Researcher: A tryptophan on a β-strand, with arginines nearby, marks this site on a PilZ domain-containing protein from Novosphingobium. The binder is a 65-residue minibinder.

Target sequence: MSQDVFRPEMTAHSAPEVGQASGAELRGAPRFTLLVRSAKLIIDGREYLCVLRDASATGCKVRLFHPLPSYTSLALETSSGERFAMELMWNRDDHAGFRFFDMINVQRLLDDKCGLYAKRQIRLKTDAEAIVFANGQQIRAMMRDISQQGACIECPERLMLRQPVRIETVGFPPIYAKVVWRQQPRHGLVFDRGFLMEELAQNIAKMHEAQGSTPPGRFRAAC

Starting binder: SLSVNATRFKIDGESVLRVDGYEIDVEAHDITLEPDPDDPDRVLVRLTDKRTGDITVIPAPRVRR

Structure prediction before any mutation:
Amino acid sequence: MSQDVFRPEMTAHSAPEVGQASGAELRGAPRFTLLVRSAKLIIDGREYLCVLRDASATGCKVRLFHPLPSYTSLALETSSGERFAMELMWNRDDHAGFRFFDMINVQRLLDDKCGLYAKRQIRLKTDAEAIVFANGQQIRAMMRDISQQGACIECPERLMLRQPVRIETVGFPPIYAKVVWRQQPRHGLVFDRGFLMEELAQNIAKMHEAQGSTPPGRFRAAC
Amino acid sequence: SLSVNATRFKIDGESVLRVDGYEIDVEAHDITLEPDPDDPDRVLVRLTDKRTGDITVIPAPRVRR
């Protein structure tokens, strides 16, 4: 057994830094794998963006771009869409350590074959009300998801391909975009200026905070 | 070896691809086909925005010929 772990458990003593891998024993201790990968936190049914730093069968360390919201349930979502329920063990500076409720197969978390996040931007489910400004009109819509570079919106009005639009939704600055695909009532948009990861993470957190009086999973009917 | 039903046509001189109810701006995307690992009767139509690299994946029925 020659495993060297970042610690057998995530520790509050360490400076926020990348854990280290070593030749520690394979059988006797948890192992953390050094990661720099975008990931989703699922907090009471809402999707948030973070960076996965370290992971093992028993826990993970993430970097947050916003304060961690109060929660009843919390999970890490992998690139395959699988969710692993976990609890906060520590939060210091812009990092947080979590313990999984059940031991996980860490290889499934790290599988490069399902590295959709590594080759394309993460899409966060929002299901948020939005106003689309197009053709001199204000159109009520639902933003179904968003990434750093694009969004899917639903509205009853049929928007034309290549049509420029401006989108206003809570937590975000005005978003300027063009329609690049459609399947009524859904429209695929690409932004004129994308978001940095930190910007998207912070704006999503602001959106969810503003919606905090609405129970999770409740939506008003779009237009 | 992978194929889908699609219609290509022009709107106002611009190329549009229709596949499985989607209308796609052909000039904006690189379009590729991939097998659906979860359903051998489906193909994943991958749209990669040429300017930004943003990716949308559309599942569509596979055509076997």

Modeller: That tryptophan is the target's W181, and the binder's third strand pairs with the strand that carries it. Every structure and binding change here is a computational prediction, not an observation. Each mutant is compared with the reference, meaning the best design so far.

Researcher: Does the D25E mutant bind less well than the reference?

Modeller: Yes, it is predicted to bind less well, so D25 stays. In the binder's third strand, either acid forms a salt bridge with the target's R162, lies against V180 and hydrogen-bonds to it backbone to backbone. These contacts don't explain the loss, though the longer glutamate may fit the space less comfortably.

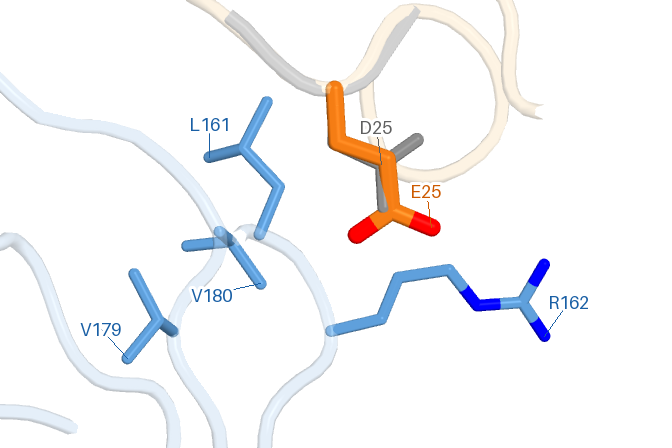
The D25E swap near target L161, R162, V179 and V180, with the old side chain gray, the new one orange and target residues blue. The close-ups each come from a single predicted structure, whose polar contacts are dashed; the text counts only contacts that most of the models share.

Researcher: Verdict on E23K?

Modeller: Strongly detrimental in the prediction, and it is dropped. Binder E23, on the same strand, forms salt bridges with the target's R158 and R182 and pairs with the R182 backbone. With lysine, the binder cannot be placed reliably. A positive charge facing those arginines probably turns attraction into repulsion.

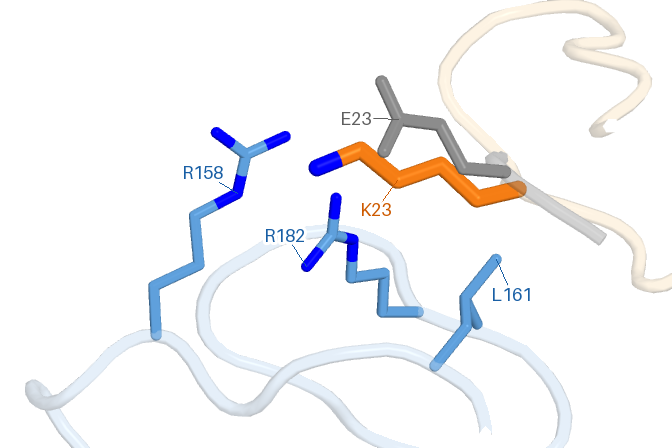
E23K, with the mutant laid onto the earlier pose beside target R158, L161 and R182.

Researcher: How does Y22T alter the way the binder recognises the target?

Modeller: Predicted recognition is about the same, so the reference stands. Binder Y22, also in the third strand, rests against the target's W181 and Q183 and hydrogen-bonds to Q183 and R186. Threonine keeps all but the bond to R186, which suggests that neither this bond nor the aromatic ring is essential.

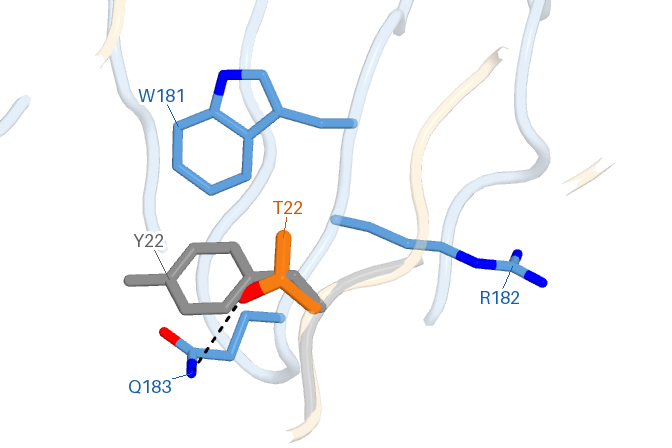
Y22T near target W181, R182 and Q183, with the old binder laid onto the new pose.

Researcher: Does I24D weaken binding?

Modeller: Yes, predicted binding is far weaker, and I24 stays. This third-strand isoleucine only grazes the target's L161, V180 and W181, yet aspartate leaves no dependable model of the complex. A charge may be costly in such hydrophobic surroundings, or aspartate, a poor strand former, may unsettle the binder's pairing strand.

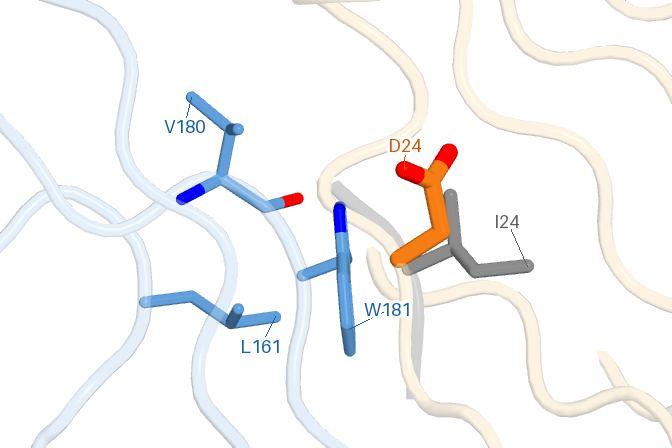
I24D beside target L161, V180 and W181.

Researcher: What is the verdict on E14Q?

Modeller: Neutral, as modelled, and it isn't adopted. Binder E14, in the second strand, leans on the target's R162 and forms a salt bridge with it. Glutamine keeps the contact without the charge. That bridge seems dispensable, perhaps because binder D25 also pairs with R162.

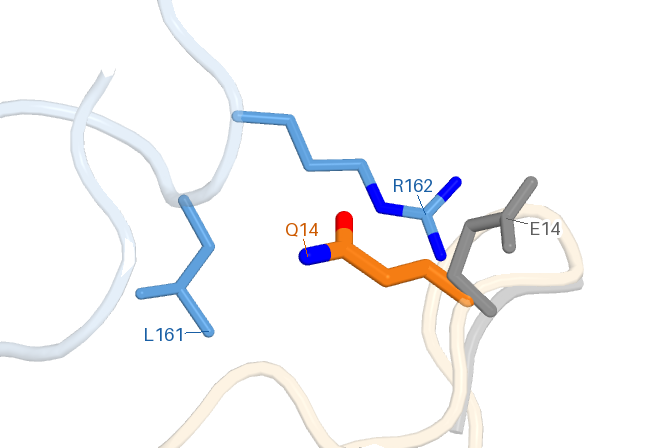
E14Q beside target L161 and R162.

Researcher: What does I11E do to recognition?

Modeller: Predicted recognition improves greatly, and this mutant becomes the reference. In the binder's first strand, isoleucine only brushes the target's R182. Glutamate forms a salt bridge with that arginine and settles against M160. The gain probably comes from giving a positive patch another acidic partner.

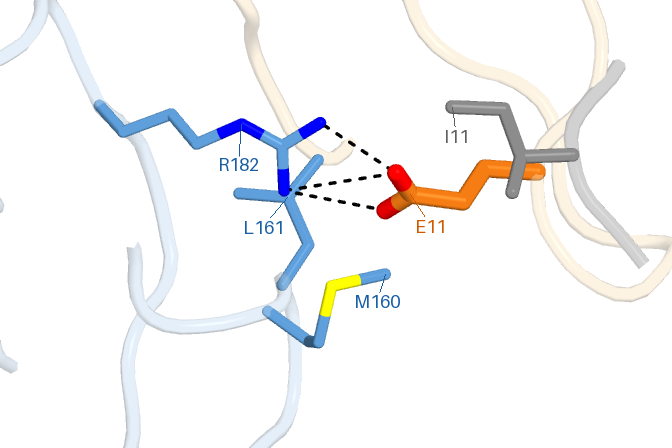
I11E near target M160, L161 and R182, with the old binder laid onto the new pose.

Researcher: Does the N5P mutant bind less well than this new reference?

Modeller: No, it is expected to bind about as well, and the swap is left out. Binder N5 sits in a loop with no lasting target contact, and proline just skims the target's Q3 and D4. Neither seems to contribute much.

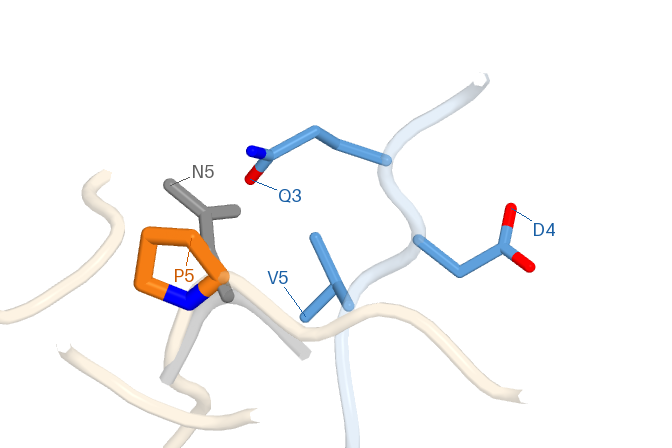
N5P near target Q3, D4 and V5.

Researcher: Your verdict on L47V?

Modeller: Very detrimental, by the prediction, so L47 stays. From the binder's fifth strand, leucine presses against the target's W181, while valine makes no consistent contact. Being a carbon shorter, it probably cannot reach the ring, and a hydrophobic contact is lost.

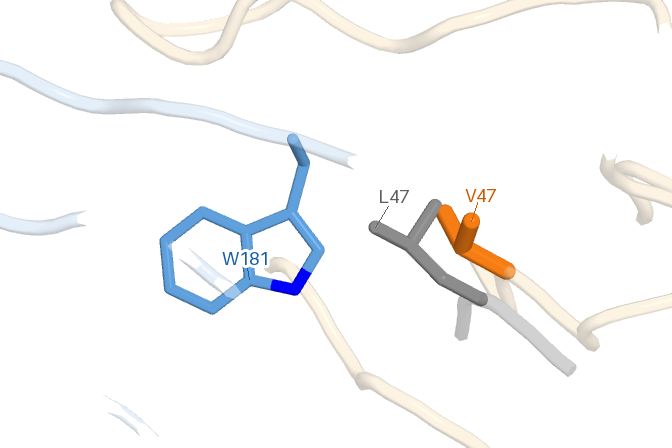
L47V beside target W181.

Researcher: How does D54E change recognition?

Modeller: Recognition is predicted to improve, and the swap joins I11E in the reference. In the binder's sixth strand, both acids form a salt bridge with the target's R123, hydrogen-bond to S147 and touch Q149. Unchanged partners leave the gain unexplained, although the extra reach may allow better geometry.

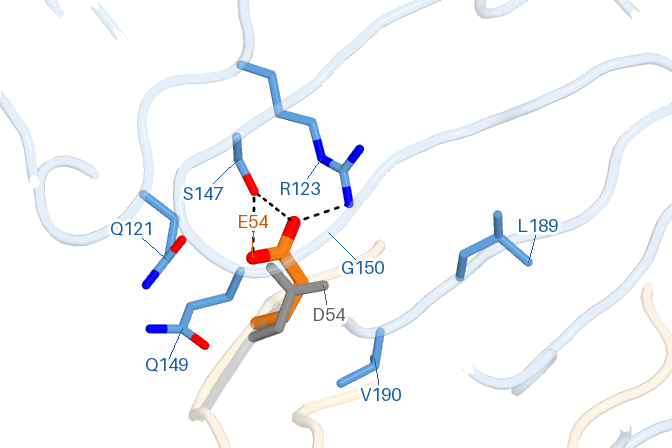
D54E among target residues including R123, S147, Q149 and V190.

Researcher: Is binding weaker with L47F?

Modeller: Yes, much weaker in the prediction, and leucine stays. Phenylalanine fails to hold the contact that binder L47 makes with the target's W181. Elsewhere, binder I24 moves against W181 and binder A28 leaves the target's V180. Since smaller and larger hydrophobic residues both lose, leucine's shape seems to matter.

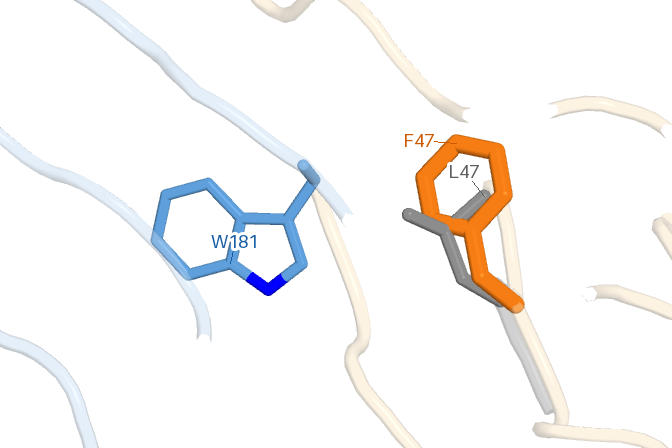
L47F beside target W181.

Researcher: Verdict on R46V?

Modeller: The predicted effect is neutral, so the reference is unchanged. Binder R46, in the fifth strand, only grazes the target's Y117, and valine has no persistent partner. Binder I55 gains contact with the target's R120, while binder E14 loses its salt bridge to R162. These shifts may be minor or may cancel.

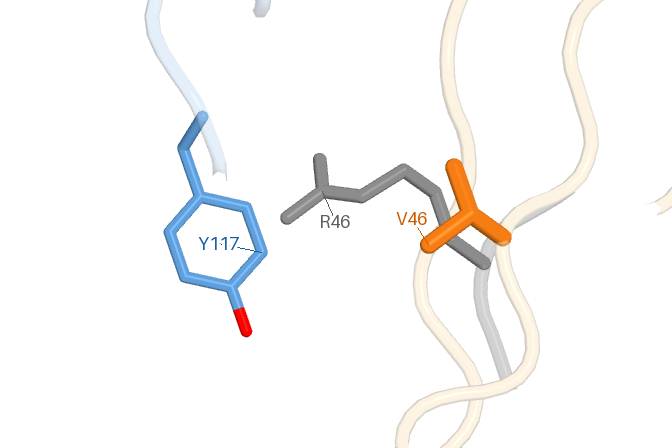
R46V near target Y117.

Researcher: How does D49E affect recognition?

Modeller: It improves in the model, and the swap is carried into the reference. Either acid in this fifth-strand position lies against the target's V190. With glutamate, binder E54 also reaches V190, while binder T52 leaves it. Binder Y22 loses its bond to the target's R186, and binder A28 its contact with V180. The longer chain may cover V190 better, but the contacts give no clear cause.

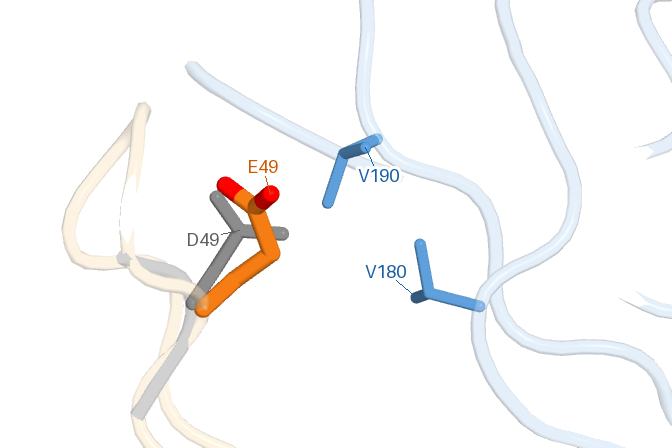
D49E near target V180 and V190.

Researcher: Does the R51N mutant bind less well than the reference?

Modeller: Yes, computed binding is weaker, so R51 stays. From a binder loop, the arginine hydrogen-bonds to the backbone of the target's F191 and D192. Asparagine loses those bonds and merely brushes K178, probably because it is too short. Binder A28 regains the target's V180, apparently without making up the difference.

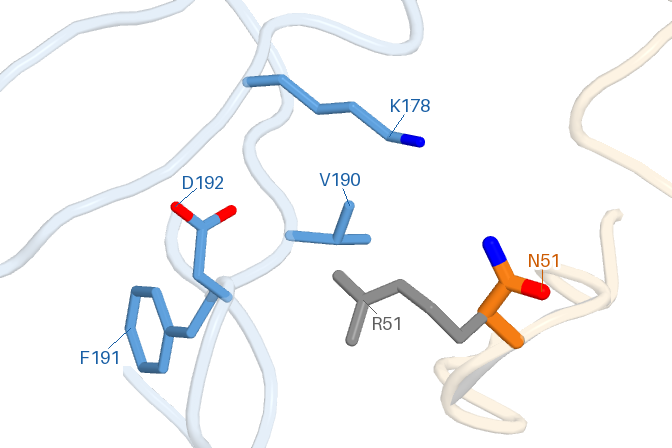
R51N near target K178, V190, F191 and D192.

Researcher: And the verdict on E23D?

Modeller: Neutral in the prediction, and E23 is kept. Aspartate preserves the salt bridges to the target's R158 and R182 and the backbone pairing with R182, though binder R18 now sits close to the like-charged R158. Taken with E23K, this suggests that charge matters more than length here.

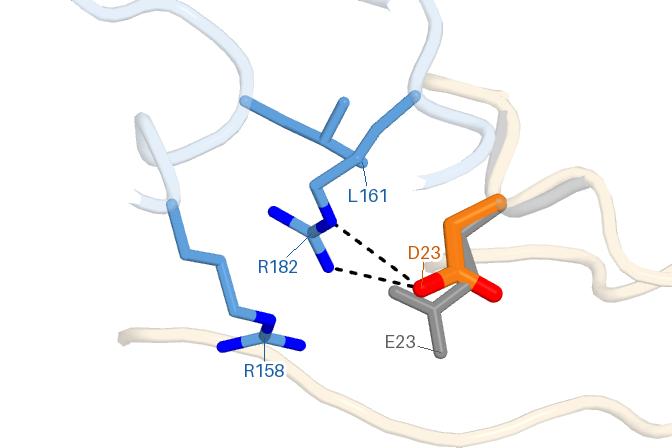
E23D near target R158, L161 and R182, with the old binder laid onto the new pose.

Researcher: How does R51I alter recognition?

Modeller: Predicted recognition worsens, and the swap is set aside. Isoleucine has no side-chain donor to replace binder R51's hydrogen bonds to the target's F191 and D192, and it finds no stable contact, although binder Y22 recovers its bond to the target's R186. Together with R51N, this points to a need for both reach and hydrogen-bond donors.

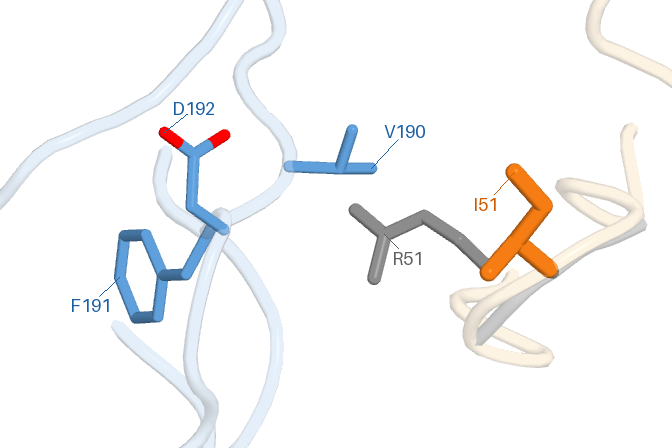
R51I near target V190, F191 and D192.

Researcher: Does S3E leave the binder any weaker?

Modeller: No, predicted binding is about the same, and the reference stands. Neither serine nor glutamate in this binder loop keeps contact with the target. An added acid seems to offer little without a partner.

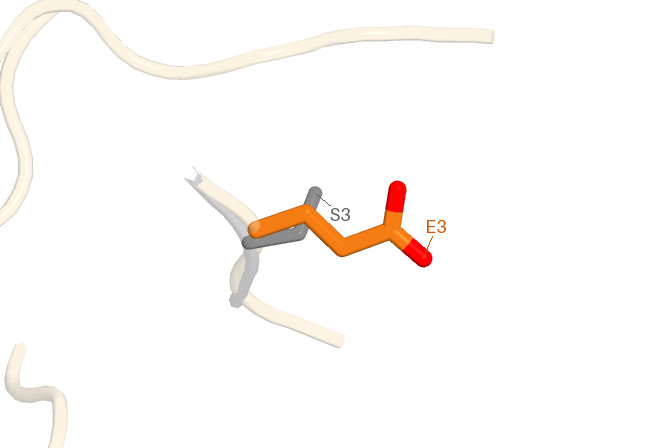
S3E, with no target residue close enough to be drawn.

Researcher: Which design comes out best overall?

Modeller: The one carrying I11E, D54E and D49E. It is predicted to bind far better than the start, with a confidently modelled interface in which binder E11 bridges to the target's R158 as well as R182.

Final binder: SLSVNATRFKEDGESVLRVDGYEIDVEAHDITLEPDPDDPDRVLVRLTEKRTGEITVIPAPRVRR

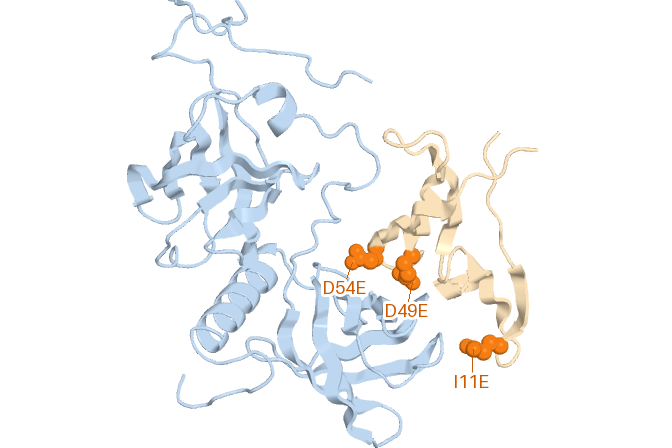
The final complex, with the target pale blue, the binder pale orange and the side chains changed by I11E, D49E and D54E as orange spheres.

Researcher: So what does this target want from a binder?

Modeller: The predictions favor a strand that pairs with the target's V180 and R182 backbone, with acids facing the surrounding arginines. On the binder, that means glutamate at 11 and either acid at 23 for the target's R158 and R182, and aspartate at 25 for R162. Glutamate is preferred over aspartate at binder position 54, by the target's R123, and at 49, by V190, so the best length depends on the spot.

They also favor binder L47 against the target's W181, I24 beside that hydrophobic patch, and R51 reaching the backbone of the target's F191 and D192. Binder positions 3, 5, 14, 22 and 46 tolerate the swaps tried. The changes to avoid are lysine at 23, aspartate at 24, glutamate at 25, valine or phenylalanine at 47, and a short or nonpolar side chain at 51.